Scientist: The binder, an antibody Fv, covers a mostly helical surface of aromatic, aliphatic and acidic side chains on ParE, a plasmid stabilization system protein from Dyadobacter.

The target is: MEVEIRPVVVSDLAIESLENIYTYGLETFSYASATLFIEELYVRINQLSVEYFHHPICRFVPTKTGIYRNLQHGKYLVVYRVKPERVEVLNIIHSSRSPSKIKATRKIKI

The starting design is: VH: EVKLEESGGGLVQAGGSMKLSCVASGFTFSRFAINWVRQSPEKGLEWVAEILAPFLSSATHYAESVKGRFSISRDDSRSTVYLQMNNLRAEDTGIYYCTRMSIENGELVIYWGQGTSVTVSS VL: DIVLTQSPASLAVSPGQRATISCRPSESLTPEEEKAFNWFQQKPGQPPKLLIYAASNRASGVPARFTGSGSGTDFSLNIHPMEEDDIAMYFCQQEVQLPMTFGGGTKLEIK

In silico complex, binder last:
């Protein structure tokens, strides 16, 4: 099974989301739990370099080519899009957020 | 094998400065937070500082006893964490360890270096 | 800050007997927070070594004679039967919040 490696690029907004997720974990659970969760999430994001077609098409951002997909980690959705030259992580959104918030990721510039 | 190796300790006069290094190997250094913990006979084990991974902007946090005097930094190209210690006091005397925490196969694992000794003379 | 009060500071135990070390956090830990409560063993000239994590789980390679228990504001480490290899300093630790804090330590000796 051969998969083309595509570099993963993470938007500034997604980085801010990672920071907010970490801060929430520190406040809600514990230092140890927050640290583990965020480190594991980051590993899964980087694995998109080969796993970009392993996750479902994002039903809230449908396109003819199906380039928008989402990876679920805990209660969070990593919204990304697949381009020929790279994988673009647009945002990380709590799965309880409204469909309109998820759809807005289409407008994120990298 | 995960390995953390501290260096740069020694004897220093009160009010002086010293820079410690922690060289890491056996893991993807840039994915992990690194902490400094010190140990003295009088105060026991004491957390000193942390630096988060670059994807969390390498954010830093310090114990109140060292805030404003110590600075933690990382060079991910060299897999190294530094602790710059300024305006040293007698109570900063101790063995300084760098540590990395993770959960591996559902179990907590904490890696410690061998430590480097710092003596602050008055 | 969560202060961990460890007792006794020093303990001498005959081989084969039971050693019990107490650690009391300044705040009651919830069941979730107990997962971030640990015990360390430190032998002379060595860094600390993780012994018990999440209050009661033995780290890999730790003998069954080490047992952690407790909840809330009252945690203990039990060593039975005591062996000469167990001569060390013992520390409790919390990773619930920054600053991470440690107990003052217990020096365990052979009687």
């Amino acid at each position: 099974m051969e998969v083309e490696i595509r570099p993963v690029v993470v938007s500034d907004l997604a980085i801010e989301s990672l920071e907010n997720i970490y801060t929430y974990g520190l406040e809600t659970f514990s230092y140890a739990s927050a640290t583990l969760f965020i480190e594991e999430l980051y590993v899964r994001i980087n694995q998109l370099s080969v796993e970009y077609f392993h996750h479902p098409i994002c039903r809230f951002v449908p396109t003819k080519t199906g380039i928008y997909r989402n990876l679920q980690h805990g209660k969070y959705l990593v919204v990304y899009r697949v381009k020929p030259e790279r994988v673009e992580v647009l945002n990380i959104i709590h799965s309880s957020r409204s469909p309109s918030k998820i759809k807005a990721t289409r407008k994120i510039k990298i | 094998e995960v390995k953390l190796e501290e260096s740069g300790g020694g004897l220093v006069q009160a009010g002086g400065s010293m820079k410690l290094s922690c060289v890491a190997s056996g893991f993807t250094f840039s994915r992990f937070a690194i902490n400094w913990v010190r140990q003295s006979p009088e105060k026991g084990l004491e957390w000193v500082a942390e630096i988060l991974a670059p994807f969390l902007s390498s954010a830093t946090h310090y114990a109140e006893s060292v805030k404003g005097r110590f600075s933690i930094s990382r060079d991910d190209s060299r897999s190294t964490v530094y602790l710059q210690m300024n305006n040293l006091r007698a109570e900063d005397t101790g063995i300084y360890y760098c540590t990395r925490m993770s959960i591996e196969n559902g179990e907590l694992v904490i890696y410690w270096g061998q430590g480097t000794s710092v003596t602050v003379s008055s | 800050d969560i202060v961990l009060t460890q007792s006794p500071a020093s303990l001498a135990v005959s081989p084969g007997q039971r050693a019990t070390i107490s650690c009391r956090p300044s705040e009651s830990l919830t069941p979730e927070e107990e997962k971030a409560f640990n015990w360390f063993q430190q032998k002379p000239g060595q860094p600390p070594k993780l012994l018990i994590y999440a209050a009661s789980n033995r780290a890999s390679g730790v003998p069954a004679r080490f047992t952690g228990s407790g909840s809330g504001t009252d945690f203990s480490l039990n060593i039975h039967p005591m062996e000469e290899d167990d001569i060390a300093m013992y520390f409790c630790q919390q990773e619930v919040q920054l600053p991470m804090t440690f107990g003052g330590g217990t020096k365990l000796e052979i009687k």

Colleague: The structures and binding effects here are all computed, and none is measured. Binder residues are marked HC for heavy chain or LC for light, and numbered sequentially along each.

Scientist: How do you rate HC Glu50Gln + HC Phe55Lys? The glutamate touches and hydrogen-bonds to target Tyr31; the phenylalanine rests against target Leu18, Ile38 and Tyr42.

Colleague: Very harmful, most likely. No reliable pose emerges. Putting a charge into that hydrophobic patch may be costly, though either edit could be responsible.

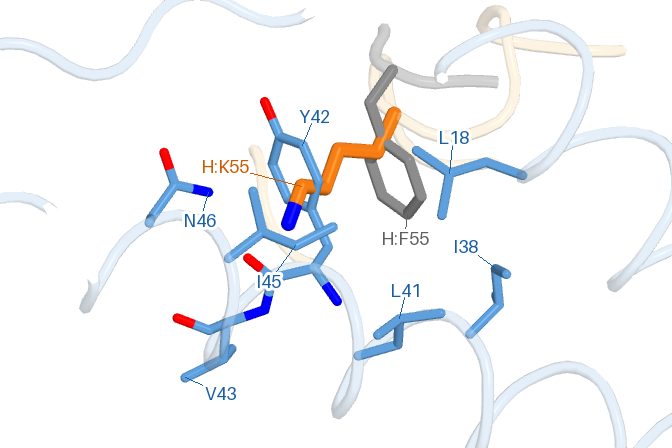
HC Phe55Lys overlaid on the earlier pose, old side chain gray and new orange, with target residues including Leu18, Ile38 and Tyr42 in blue. These views use one predicted model apiece and draw its polar contacts as dashes; the text goes by what most predictions agree on, which may be fewer bonds.

Scientist: Should I expect HC Phe55Leu + HC Ile103Thr to change binding? The isoleucine, in CDR-H3, contacts target Leu36.

Colleague: Expect a large change for the worse. The new leucine misses target Ile38, and the threonine trades target Leu36 for a hydrogen bond to Glu40. Both smaller side chains probably sacrifice hydrophobic packing.

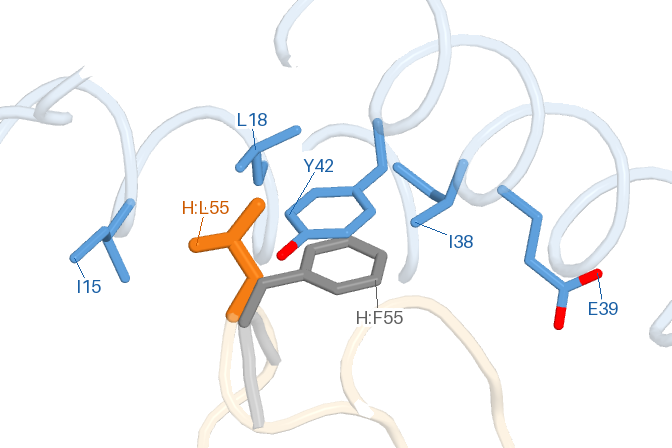
HC Phe55Leu with target Leu18, Ile38 and Tyr42.

Scientist: Is binding better with HC Glu50Tyr + HC Phe55Leu, facing target Tyr31 and the hydrophobic patch respectively?

Colleague: No, it is predicted to be worse. The tyrosine stays against target Tyr31 and hydrogen-bonds to target Tyr22, but the leucine again misses target Ile38, perhaps outweighing that bond.

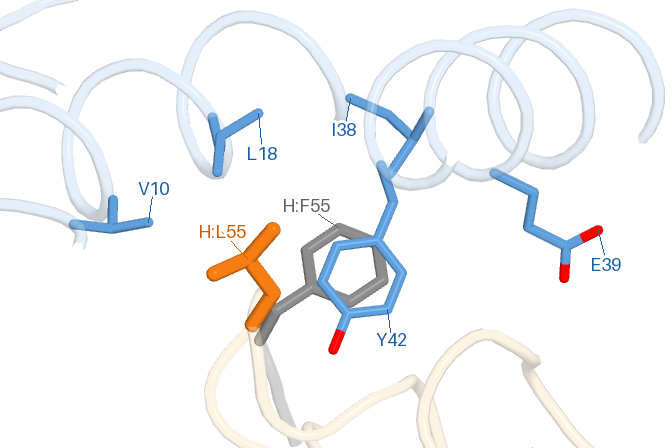
HC Phe55Leu with target Val10, Leu18 and Tyr42.

Scientist: Rate HC Leu52Met + HC Ser57Glu, in CDR-H2. The leucine meets target Tyr22, and the serine hydrogen-bonds to target Glu19.

Colleague: Strongly harmful, most likely. This mutant cannot be placed with confidence, but repulsion between the two glutamates is a plausible cause.

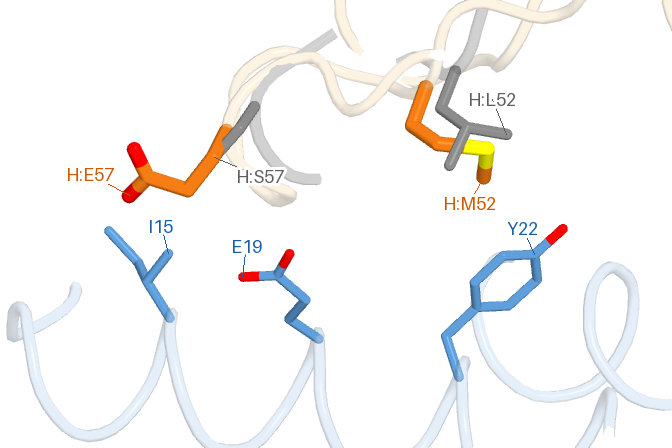
HC Leu52Met + HC Ser57Glu with target Ile15, Glu19 and Tyr22.

Scientist: Would HC Ser57Arg + LC Val96Pro leave binding intact or change it? It replaces that serine and a CDR-L3 valine whose backbone bonds to that of target Tyr31.

Colleague: Change it, much for the worse, in the prediction. The pose is uncertain. Proline lacks an amide hydrogen and could distort the loop, while arginine may be too bulky despite its complementary charge.

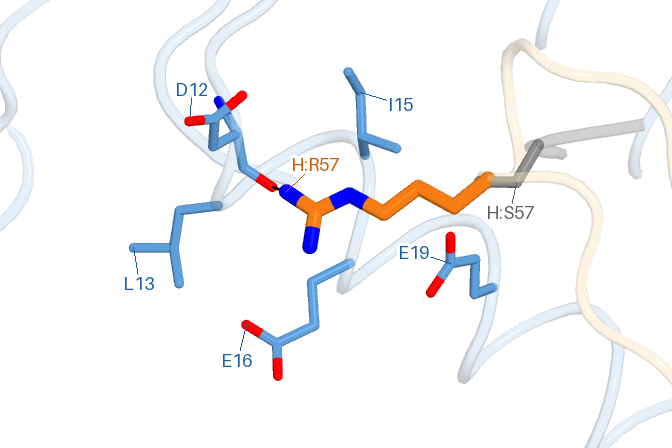
HC Ser57Arg with target Ile15, Glu16 and Glu19.

Scientist: Does HC Ile103Val + LC Ala36Gly bind better? The isoleucine lies on target Leu36; the alanine only grazes target Ser30 and Ala32.

Colleague: No, far worse as modelled. There is no dependable structure to explain it. Reduced packing or a looser CDR-L1 are only guesses.

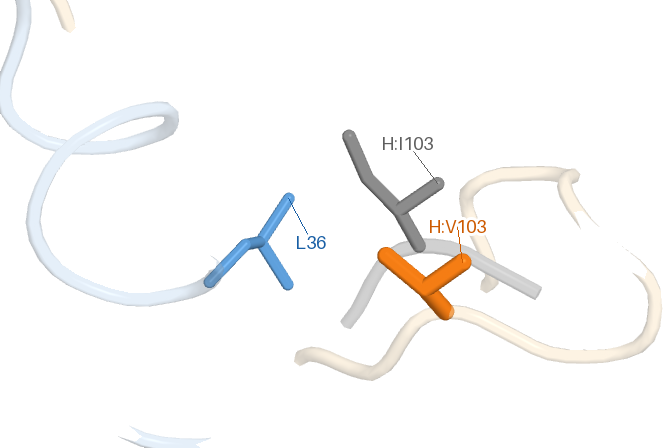
HC Ile103Val with target Leu36.

Scientist: How does HC Ile34Met + LC Glu95Met rate? The isoleucine has no stable target contact, and the glutamate shares a backbone hydrogen bond with target Ala32.

Colleague: Highly beneficial, most likely, and this becomes the working design. LC Met95 keeps the bond and adds packing against target Ala32. A nonpolar side chain probably suits that alanine better, although HC Met34 could contribute indirectly.

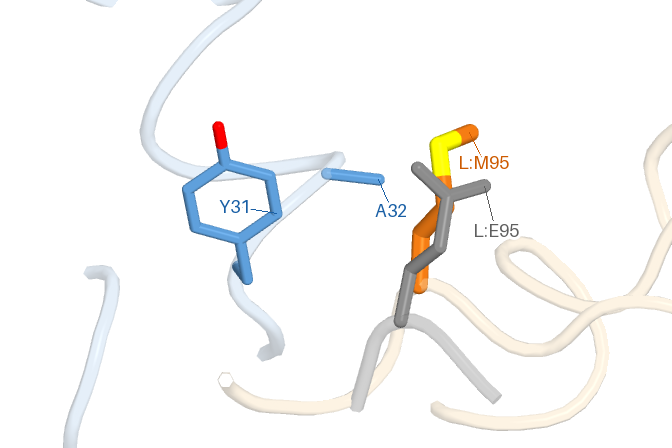
LC Glu95Met with target Tyr31 and Ala32.

Scientist: Should HC Phe55Tyr + HC Leu56Lys change the working design's binding? The phenylalanine occupies its patch, and the leucine leans on target Glu19 and Tyr22.

Colleague: Expect it to become far worse. No trustworthy pose results. The patch may reject an added hydroxyl, or lysine may pack less well than leucine.

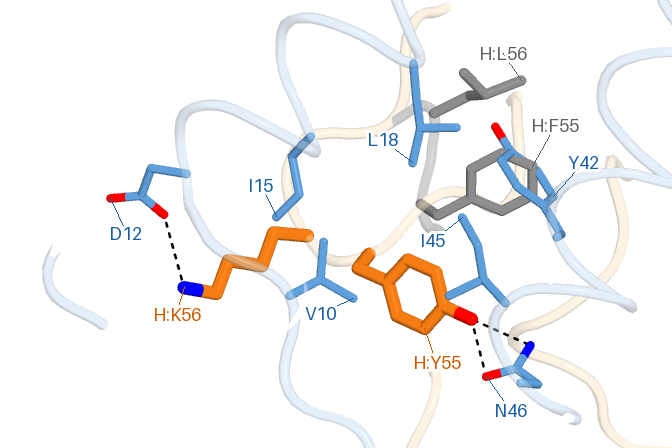
HC Phe55Tyr + HC Leu56Lys with target Ile15, Leu18 and Tyr42.

Scientist: Does HC Glu50Val + HC Ile103Tyr improve binding? The glutamate bonds to target Tyr31; the isoleucine now touches target Leu36 and Glu40.

Colleague: No, it is predicted to be about the same, so neither edit stays. The valine hardly reaches target Tyr31, while the tyrosine covers target Ala32, Thr35 and Leu36 and makes a backbone hydrogen bond with Glu39. Elsewhere, CDR-H1 loses contacts as HC Leu56 and LC Met95 gain some. The gains and losses may cancel.

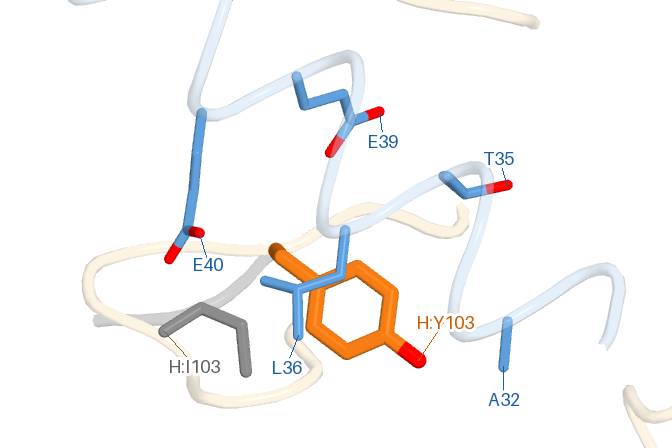
HC Ile103Tyr with target Ala32, Thr35, Leu36 and Glu39.

Scientist: Rate HC Asn35Leu + LC Gln97Phe. Both original residues just brush target Tyr31.

Colleague: Very harmful, most likely. The pose is unresolved, so contacts offer no explanation. These polar residues may help support the loops.

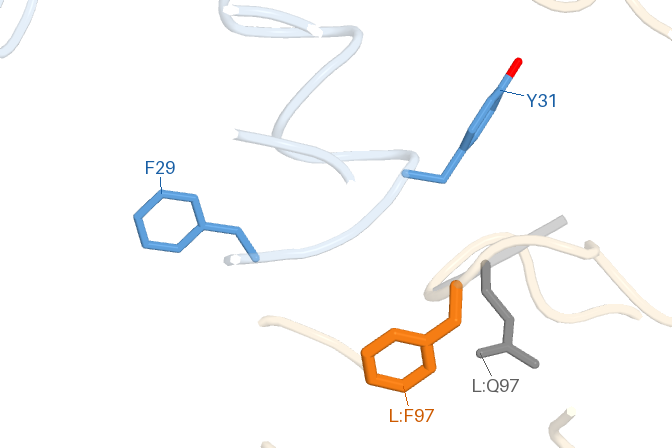
LC Gln97Phe with target Phe29 and Tyr31.

Scientist: What should I expect from HC Phe55Val + HC Leu56Asn? The original pair spans target Leu18, Glu19, Tyr22, Ile38 and Tyr42.

Colleague: A large predicted change for the worse, with no convincing placement. Shrinking one side chain and making the other polar probably strips away hydrophobic contact.

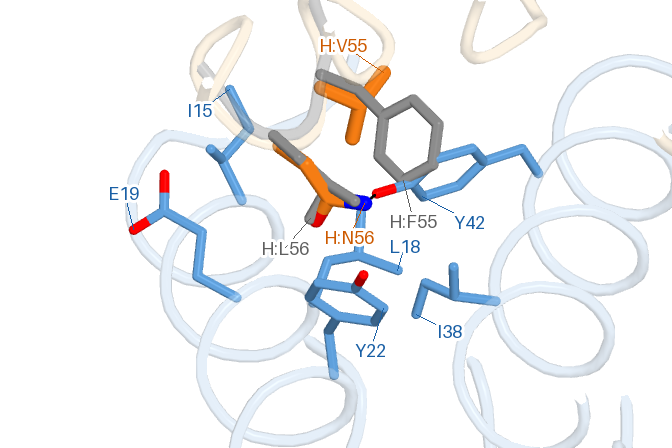
HC Phe55Val + HC Leu56Asn with target Leu18, Tyr22, Ile38 and Tyr42.

Scientist: Is binding better with HC Leu52Lys + LC Leu98Ser? These leucines sit against target Tyr22 and Tyr31, respectively.

Colleague: No, it is computed to be worse. The lysine keeps contact with target Tyr22 and adds a hydrogen bond, but the serine scarcely meets target Tyr31, and LC Glu32 loses a bond to target Ser33. Uncovering target Tyr31 may be the main cost.

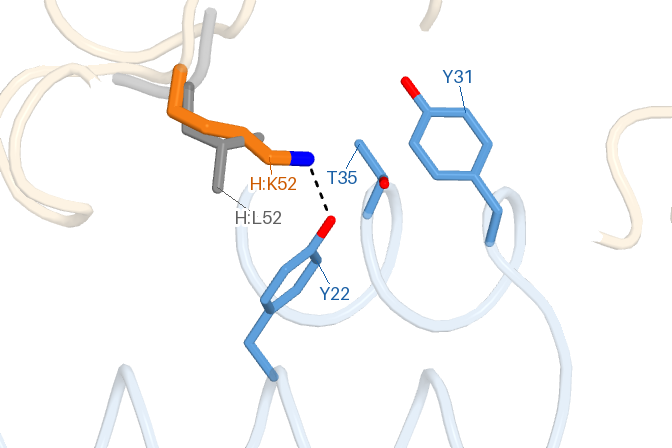
HC Leu52Lys with target Tyr22, Tyr31 and Thr35.

Scientist: How would you rate HC Arg31Trp + HC Ile103Arg? The CDR-H1 arginine contacts target Tyr42 and Asn46, and the isoleucine target Leu36 and Glu40.

Colleague: Beneficial, most likely, and both edits join the working design. Each keeps those contacts; the tryptophan adds target Val43, and the new arginine forms a salt bridge with target Glu40. LC Pro31 and LC Glu34 also replace LC Glu32 against target Phe29. Broader packing and charge pairing could both help, but their shares cannot be separated.

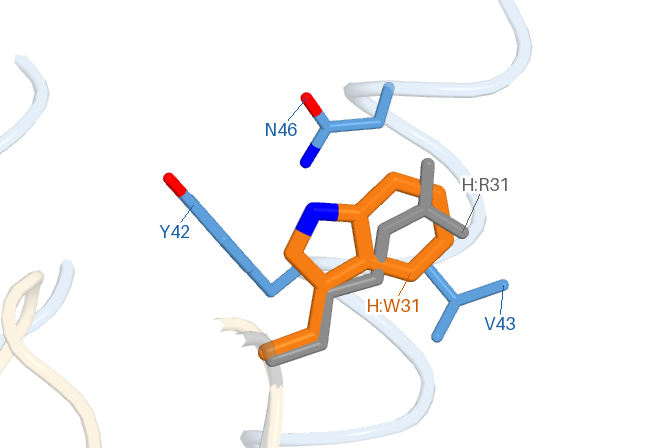
HC Arg31Trp with target Tyr42, Val43 and Asn46.

Scientist: Would HC Phe32His + LC Gln97Asn leave binding intact or change it? The phenylalanine touches target Glu39 and Val43; the glutamine skims target Tyr31.

Colleague: Leave it intact, by prediction, and the working design stands. The histidine gives up target Val43 but hydrogen-bonds to target Glu39, possibly an even trade. The asparagine remains peripheral, and HC Met101 picks up target Ala32.

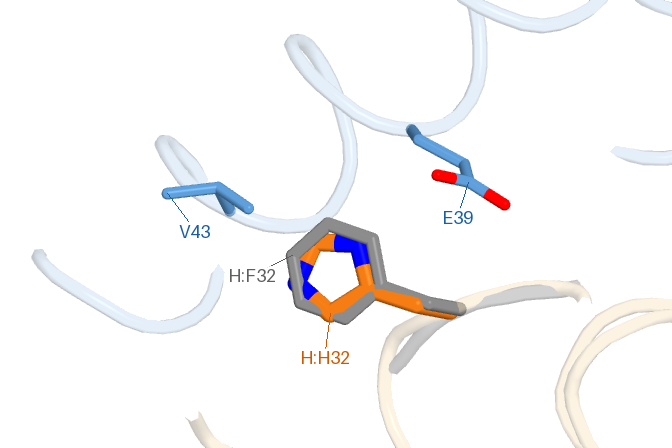
HC Phe32His with target Glu39 and Val43.

Scientist: Which design is best overall?

Colleague: The one carrying HC Arg31Trp + HC Ile34Met + HC Ile103Arg + LC Glu95Met. It is predicted to bind far better than the start, with a confidently modelled interface.

Its sequence is: VH: EVKLEESGGGLVQAGGSMKLSCVASGFTFSWFAMNWVRQSPEKGLEWVAEILAPFLSSATHYAESVKGRFSISRDDSRSTVYLQMNNLRAEDTGIYYCTRMSRENGELVIYWGQGTSVTVSS VL: DIVLTQSPASLAVSPGQRATISCRPSESLTPEEEKAFNWFQQKPGQPPKLLIYAASNRASGVPARFTGSGSGTDFSLNIHPMEEDDIAMYFCQQMVQLPMTFGGGTKLEIK

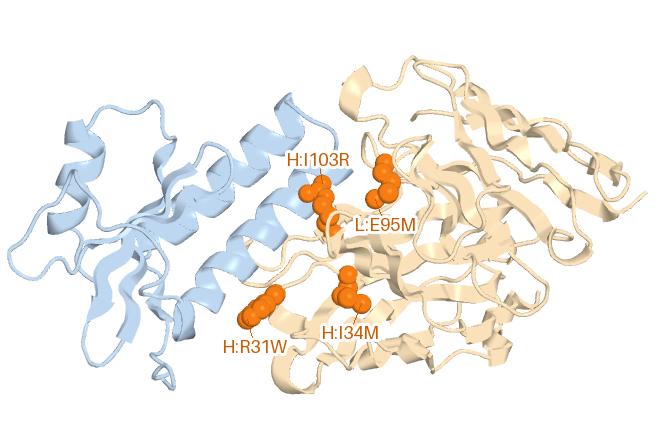
The final complex, target pale blue and binder pale orange, with side chains that differ from the start as orange spheres.

Scientist: What does this target want from a binder?

Colleague: The predictions favor HC Phe55 on the patch of target Leu18, Ile38 and Tyr42, with HC Leu52 and HC Leu56 against target Tyr22 and small, polar HC Ser57 at target Glu19. Around target Tyr31 and Ala32, they favor nonpolar LC Met95 and LC Leu98 and intact CDR-L3 backbone bonds. A broad aromatic at HC position 31 appears to suit target Tyr42 and Val43, together with a long, positive side chain at HC position 103 reaching target Leu36 and Glu40.

Because the edits come in pairs, these individual preferences are inferences. Still, the predictions argue against replacing HC Phe55, making HC position 56 polar, charging HC position 57, shortening HC position 103, or putting proline at LC position 96.